Client: Which surface of the target does this antibody Fv cover? The target is a bacterial Phage-Barnase-EndoU-ColicinE5/D-RelE like nuclease 3 domain-containing protein, possibly just one domain of it.

Target: MAKVSDRYGNQIEITDERWNHIITGHPELKDFHEEVLETIKKGRRRQDTIDDKKYKYIKDFANLPLGYTHLVVVVKLIKNKFVLTAYGIER

Starting Fv: VH: QVQLVQSGAEVKKPGSSVKVSCKASGGSFSNYAIIWVRQAPGQGLEWMGRILVLKGTTNYAQKFQGRVTITADKSTTTAYMELSSLRSEDTAVYYCARNVRTGSSLRAADWGQGTLVTVSS VL: DIQMTQSPSTLSASVGDRVTITCRASQSIRKYVAWYQQKPGKAPKLLIYKASTLQSGVPSRFSGSGSGTEFTLTISSLQPDDFATYYCQQTYGRPLTFGQGTKLEIK

The two are predicted to dock like this:
């Protein structure tokens, strides 16, 4: 269980269950938990075009695997603010 | 064995542009990440930007955004750095280097010999 | 941008001495730091990456350590060839910033 505050005052949590879900789908990210937290803390935020409670946080890093340049962290901002998933992109 | 050979020294007027070349040999150029680093006289190393040759993807330090353009030509295995609107503060040795990645470890393992660019009126 | 601050700026030492150069990051960069040696008129030469991994062909008297925000480069017994300027570089986030350098001088 981890919690992190974004720049907008939201305290967002990643449960151990959600982290296990993320690394099952993206095993290359198993060692990048700190970078996922930093993406929420310092990344740019964009609201989802379909679900207005869903947000993507995006941040660049130089140390990501598989040629990824950025992490994307998908968050649900409802009463209980939590991470849905995370993945890398090459931009 | 990777080698990077840069173009020769240049003297430029303020307000002009310079384009430095970096010819690579050895390895597979399409898979390279080429960075550009400069060093003003008596000063330290300053990271300017890089290109991922495969897709041509670039990233520049904000200080140089809008003035620097990094490109690569796969057919000649040559990377280029162009710096525009030159000022006297841009007088420096310009290096290209190949960043190598092992897992998440990134390092500049191979360096060009450097290109002195002098900007004077 | 992540700032890297080296100390000392200049270090005087004799052949055979053990020297330590430090580098501090403005935020945690975990272990993503590289060290370079540069001699006058020459390009930098990679010594160490990922804080402690020695580059192939680099003498074993060079070593690195640290994580988080504080990192060291150590030369266990100085040789005449080791008098140069040393730079750390963080490789955690772009721009991949360097420290300002440490000039290692004879005596």
């Amino acid at each position: 269980m981890a919690k992190v505050s974004d720049r907008y005052g939201n305290q967002i949590e990643i449960t151990d269950e959600r982290w296990n879900h993320i690394i099952t789908g993206h095993p290359e990210l198993k060692d990048f938990h700190e970078e996922v937290l930093e993406t929420i803390k310092k990344g740019r935020r964009r609201q989802d075009t379909i679900d207005d409670k869903k947000y993507k946080y995006i941040k660049d890093f130089a140390n990501l695997p598989l040629g990824y340049t950025h992490l994307v962290v998908v968050v649900k901002l409802i009463k209980n603010k939590f991470v849905l998933t995370a993945y890398g992109i090459e931009r | 064995q990777v080698q990077l050979v840069q173009s020769g020294a240049e003297v430029k007027k303020p307000g002009s542009s310079v384009k430095v070349s970096c010819k690579a040999s050895g390895g597979s150029f399409s898979n390279y990440a080429i960075i550009w680093v400069r060093q003003a006289p008596g000063q330290g190393l300053e990271w300017m930007g890089r290109i991922l040759v495969l897709k041509g993807t670039t990233n520049y330090a904000q200080k140089f955004q809008g003035r620097v353009t990094i490109t690569a030509d796969k057919s000649t295995t040559t990377a280029y750095m162009e710096l525009s609107s030159l000022r006297s503060e841009d007088t420096a040795v310009y290096y290209c280097a190949r960043n190598v990645r092992t897992g998440s470890s990134l390092r500049a393992a191979d360096w060009g010999q450097g290109t002195l660019v002098t900007v004077s009126s | 941008d992540i700032q890297m601050t080296q100390s000392p700026s200049t270090l005087s030492a004799s052949v055979g001495d053990r020297v330590t150069i430090t580098c501090r990051a403005s935020q945690s960069i975990r272990k993503y730091v590289a060290w370079y040696q540069q001699k006058p008129g020459k390009a930098p030469k990679l010594l160490i990456y990922k804080a402690s991994t020695l580059q192939s062909g680099v003498p074993s008297r060079f070593s690195g350590s640290g994580s988080g925000t504080e990192f060291t480069l150590t030369i266990s017994s100085l040789q005449p060839d080791d008098f140069a300027t040393y730079y750390c570089q963080q490789t955690y986030g772009r721009p991949l910033t360097f420290g300002q350098g440490t000039k290692l001088e004879i005596k």

Consultant: It covers an acidic helix bearing E34, E35 and E38, nearby F32, the loop from F61 to L64, and E90 near the C terminus. Structures and binding changes alike are computed predictions for each variant, not measurements. Binder residues are marked HC (heavy chain) or LC (light chain) and numbered sequentially along each chain; target residues have no prefix. Each mutant is compared with the parent, the best design so far.

Client: What does HC T57I/LC L96H do?

Consultant: HC T57 has no stable contact, and LC L96 only grazes A62. The pair is expected to hurt. The mutant cannot be placed reliably on the target, so contacts offer no explanation.

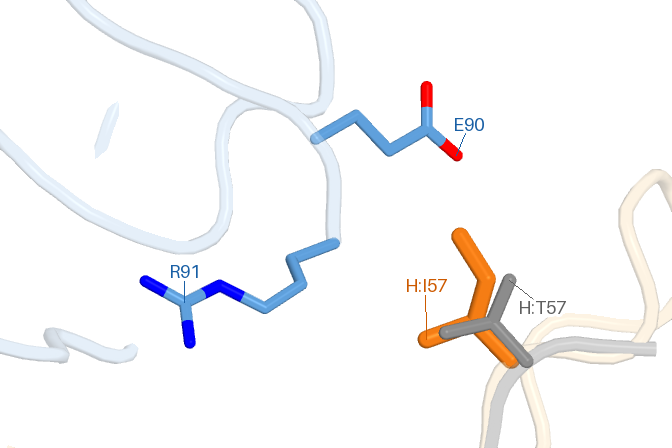
HC T57I overlaid on the parent's pose near E90 and R91, with the old side chain gray, the new one orange and target residues blue. Throughout, dashed lines are the polar contacts of just the one model drawn; the text follows the consensus of the predictions, so the two can differ.

Client: And HC L52P/LC L96F?

Consultant: HC L52 makes no lasting contact, while LC L96 brushes A62. This is also expected to hurt, and its binding position is uncertain. Proline might distort CDR-H2, or phenylalanine might crowd CDR-L3, but neither is isolated.

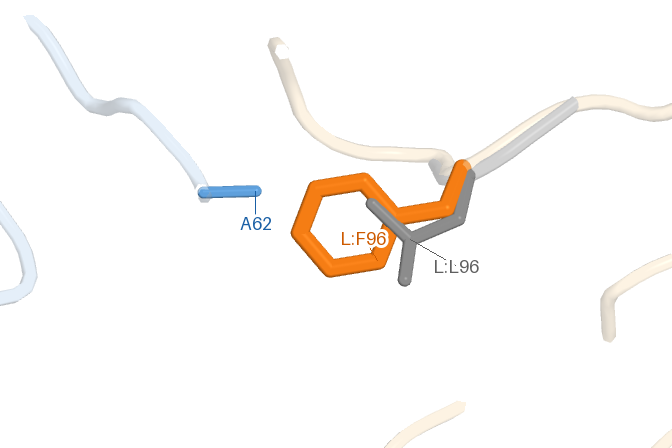
LC L96F overlaid on the parent's pose beside A62.

Client: What about HC T57N/N59H?

Consultant: Neither CDR-H2 residue engages the target consistently in the parent. Together the changes are expected to help, making this the new parent. HC N57 rests against R91 and hydrogen-bonds to its backbone, while HC H59 just reaches D60. The pair probably widens the interface.

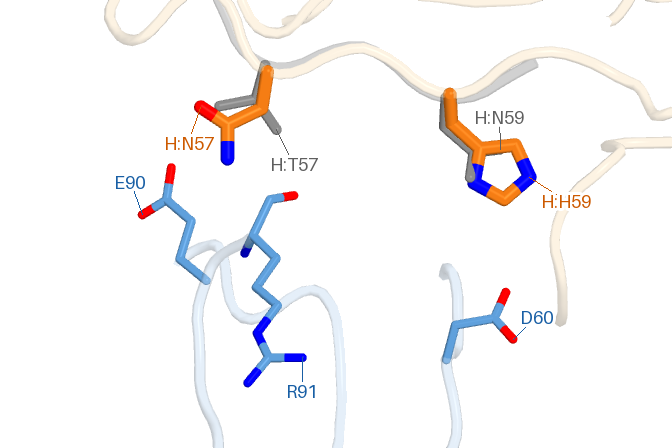
HC T57N/N59H with D60, E90 and R91.

Client: How does HC L52V/N57F fare?

Consultant: HC L52 now skims T69, E90 and R91, and HC N57 holds the R91 backbone. Replacing them is expected to hurt. The binder shifts, with both new residues against G67 and HC F57 also against E90. Phenylalanine cannot supply asparagine's hydrogen bond, and HC K55 loses its salt bridge to E90. Those losses may outweigh new CDR-H3 contacts with N63 and P65.

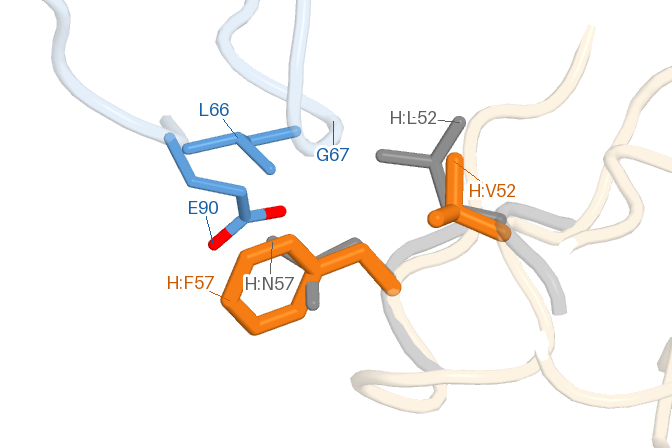
HC L52V/N57F near L66, G67 and E90, with the parent overlaid on the new pose.

Client: What happens with HC S104T/LC G93S?

Consultant: HC S104, in CDR-H3, lies against F32, and LC G93, in CDR-L3, grazes A62. This mutant is expected to help, and both changes carry forward. HC T104 meets D31 as well as F32 and forms a backbone hydrogen bond to N63; LC S93 lightly touches D60 and A62. Threonine's extra methyl may improve the fit, though the credit cannot be divided, and HC N57 and HC R101 lose hydrogen bonds to the target's backbone.

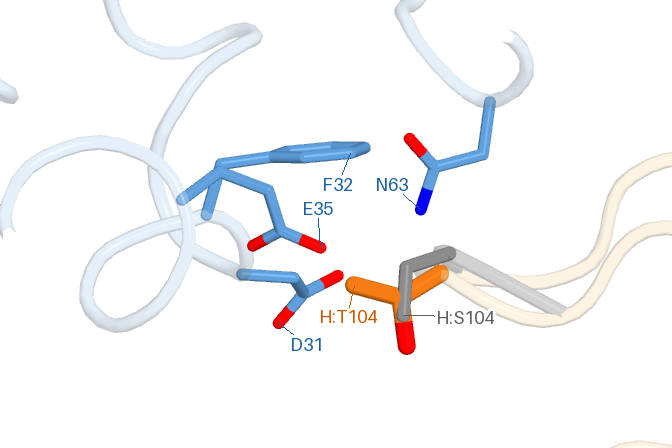
HC S104T near D31, F32, E35 and N63, with the parent overlaid on the new pose.

Client: And HC A33E?

Consultant: HC A33, in CDR-H1, has no regular partner on the target. The change is expected to help and joins the parent. The glutamate has no partner either, so its effect may be indirect. Elsewhere, HC R101 regains a hydrogen bond to the A62 backbone, LC R30 gains one to the D31 backbone, and HC L106 leaves A62.

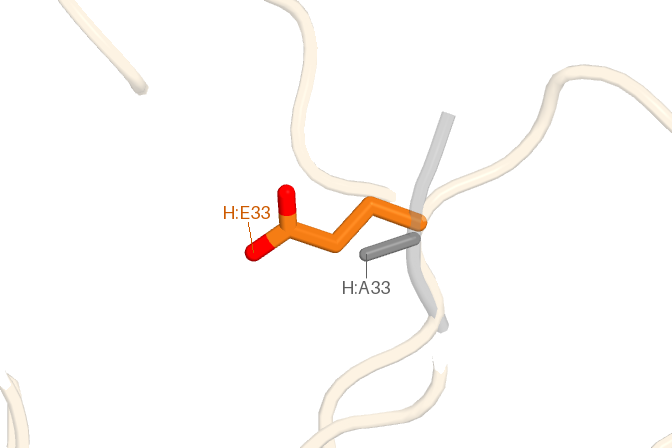
HC A33E, with the parent overlaid on the new pose and no target residue close enough to draw.

Client: What does LC R94K do?

Consultant: LC R94, in CDR-L3, lies against D60 and A62. It makes a salt bridge and a backbone hydrogen bond with D60, and hydrogen-bonds to the backbones of F61 and T69. Lysine is expected to hurt badly. It merely brushes F61 and A62, and the binder shifts. Positive charge alone seems insufficient: arginine's flat guanidinium group can donate hydrogen bonds across a span that lysine's amine cannot cover.

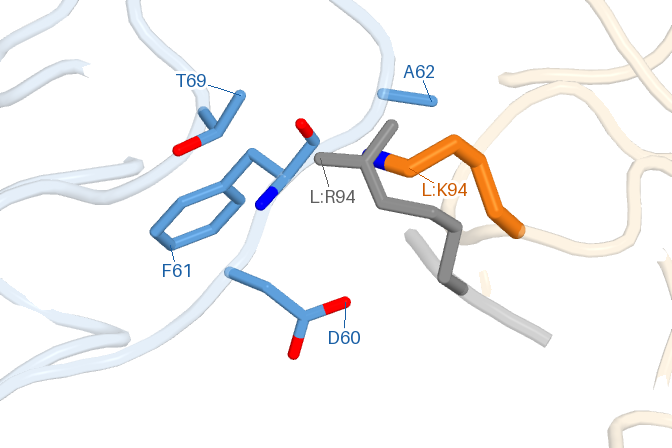
LC R94K with D60, F61, A62 and T69.

Client: How about HC N99Y/LC R94K?

Consultant: HC N99, in CDR-H3, lacks a stable contact, whereas LC R94 has its network around D60. The combination is expected to hurt greatly. HC Y99 finds no partner, LC K94 only skims D60, F61 and A62, and the binder moves again. Losing the arginine is probably explanation enough.

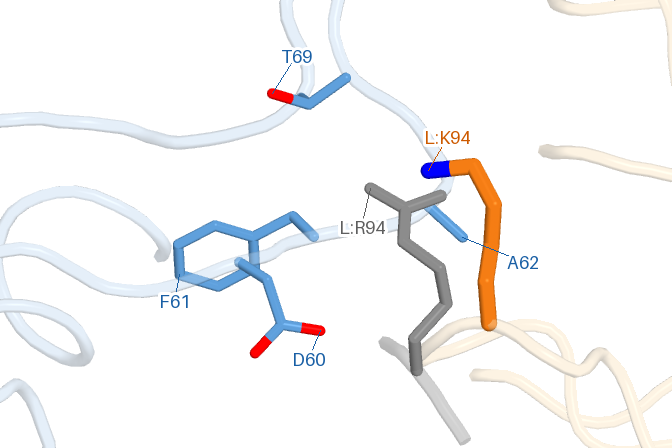
LC R94K from this pair, with D60, F61, A62 and T69.

Client: And HC K55I?

Consultant: In this parent, HC K55 of CDR-H2 just reaches E90. Isoleucine there is expected to hurt. It sits against E90, and HC L106 returns to A62, yet added packing does not pay. A positive charge may suit this acidic neighbourhood better than a hydrocarbon does, even without a steady salt bridge.

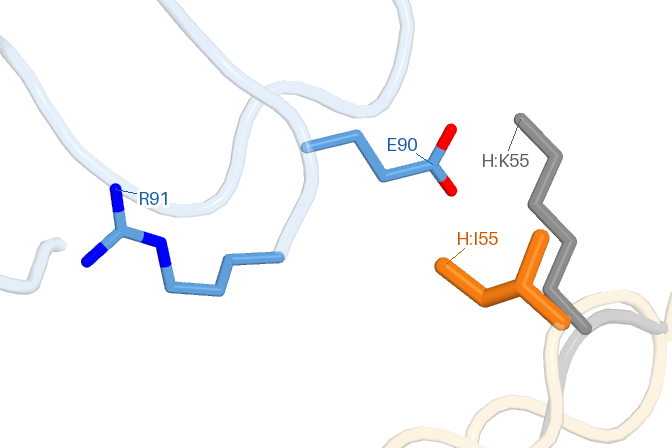
HC K55I beside E90 and R91.

Client: What comes of HC L52N/LC Y92Q?

Consultant: HC L52 grazes T69 and E90. LC Y92, in CDR-L3, nestles among E35, E38, F61 and N63, hydrogen-bonds to E38, and pairs backbone to backbone with A62. These changes are expected to hurt severely. HC N52 has no lasting contact, LC Q92 keeps only the backbone bond, and LC R94 loses part of its hold on D60 and T69. The missing ring is the likelier cause.

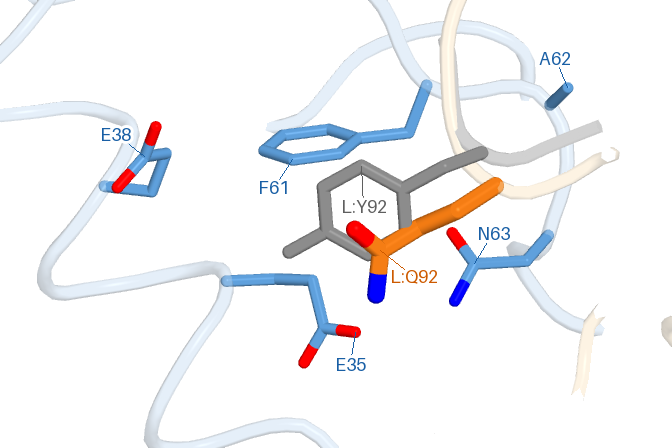
LC Y92Q with E35, E38, F61, A62 and N63.

Client: What about LC Y92F?

Consultant: The tyrosine lies between the helix and the F61 loop, bonded to E38. Removing its hydroxyl is expected to hurt. Phenylalanine keeps the contacts with E35, F61, A62 and N63 but loses E38, which suggests that the hydroxyl matters in its own right.

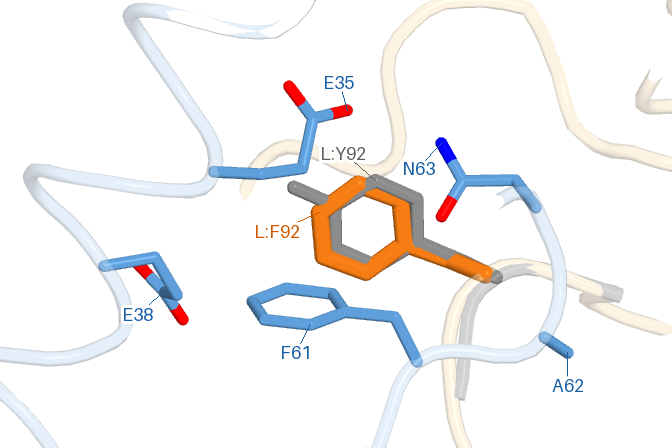
LC Y92F with E35, E38, F61, A62 and N63.

Client: And LC Q55E/R94K?

Consultant: LC Q55, in CDR-L2, has no consistent contact, while LC R94 holds D60, F61, A62 and T69. The mutant is expected to hurt a great deal. No dependable pose emerges, but the result agrees with the other mutants lacking that arginine.

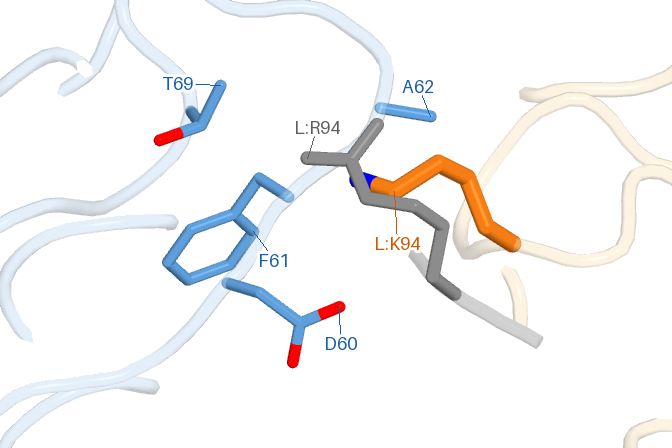
LC R94K, shown with target residues D60, F61, A62 and T69.

Client: How does HC L54K/LC S93E fare?

Consultant: HC L54, in CDR-H2, has no stable partner, and LC S93 lightly touches the stretch from K59 to A62. The pair is expected to help, so it becomes the parent. HC K54 makes no steady contact, while LC E93 forms a salt bridge with K59 despite lying near the like-charged E38. That bridge plausibly explains the gain, though the added lysine could contribute through longer-range attraction.

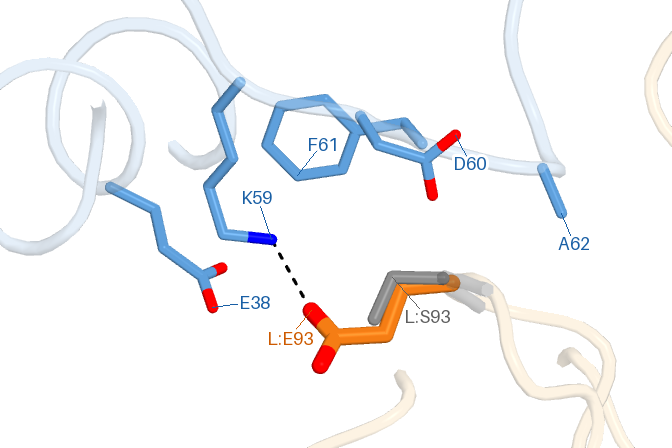
LC S93E with E38, K59, D60, F61 and A62.

Client: What does HC L52R/LC Y92I do?

Consultant: HC L52 still brushes T69 and E90, and LC Y92 now hydrogen-bonds to both E35 and E38. Changing both is expected to hurt sharply. HC R52 bonds to the G67 backbone and forms a salt bridge with E90, but LC I92 retains only the A62 backbone bond and contact with N63. Gains around E90 apparently cannot replace the tyrosine.

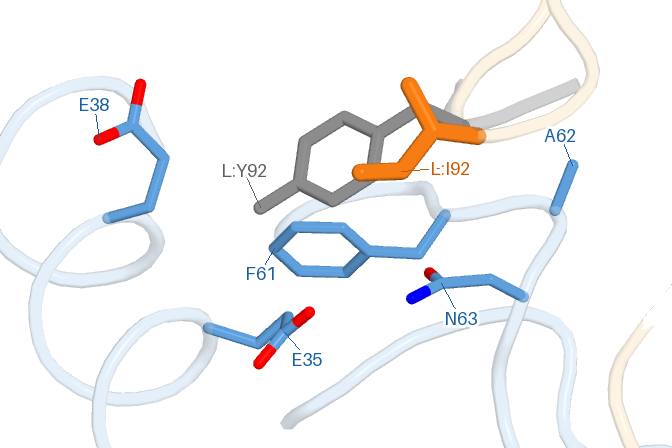
LC Y92I with E35, E38, F61, A62 and N63.

Client: And LC Y92T?

Consultant: The parent's tyrosine spans E35, E38, F61 and N63. Threonine is expected to hurt heavily. Only the backbone bond to A62 survives there, and HC T104 comes away from N63 and P65. With no accompanying change, this suggests that a short side chain cannot link the helix to the loop, even with a hydroxyl.

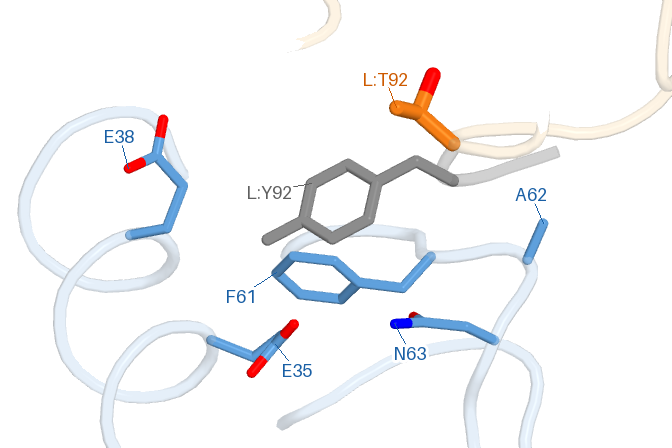
LC Y92T with E35, E38, F61, A62 and N63.

Client: Which design ranks highest overall?

Consultant: The one carrying HC A33E/L54K/T57N/N59H/S104T and LC G93E, the latter by way of serine. Together these changes are expected to help greatly relative to the start, and the interface is predicted with confidence.

Its sequence: VH: QVQLVQSGAEVKKPGSSVKVSCKASGGSFSNYEIIWVRQAPGQGLEWMGRILVKKGNTHYAQKFQGRVTITADKSTTTAYMELSSLRSEDTAVYYCARNVRTGTSLRAADWGQGTLVTVSS VL: DIQMTQSPSTLSASVGDRVTITCRASQSIRKYVAWYQQKPGKAPKLLIYKASTLQSGVPSRFSGSGSGTEFTLTISSLQPDDFATYYCQQTYERPLTFGQGTKLEIK

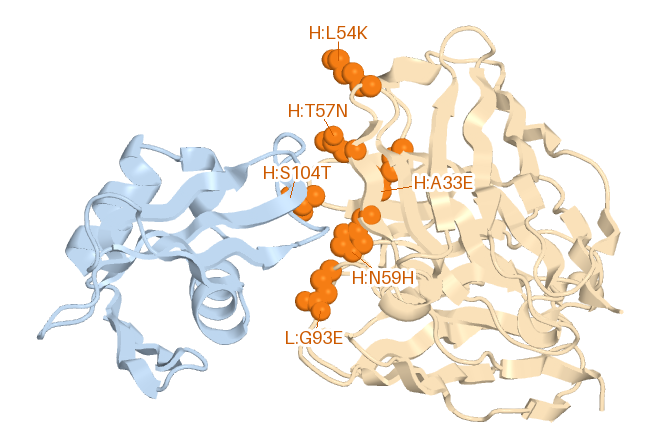
The whole final complex, with the target pale blue, the binder pale orange and side chains that differ from the start as orange spheres.

Client: So what does this target want from a binder?

Consultant: The predictions favor an interface built on CDR-L3. LC 92 needs tyrosine, with its ring against E35, F61 and N63 and its hydroxyl toward the helix glutamates. LC 94 needs arginine, to engage D60 and the backbones of F61 and T69. Between them, glutamate at LC 93 can pair with K59.

Around that core, the best design places LC R30 at E35, LC Q27 at E38 and K42, and HC R101 at the A62 backbone. Threonine at HC 104 by F32, asparagine at HC 57 by R91 and histidine at HC 59 by D60 are favored too, although, like LC E93 and HC K54, each comes as part of a pair. HC E33 is favored on its own, without direct contact.

The predictions argue most strongly against lysine at LC 94 and nonaromatic residues at LC 92, and also against phenylalanine at LC 92 and isoleucine at HC 55. Changes at HC 52 and LC 96 appear only in unfavorable pairs, so their separate effects remain unknown.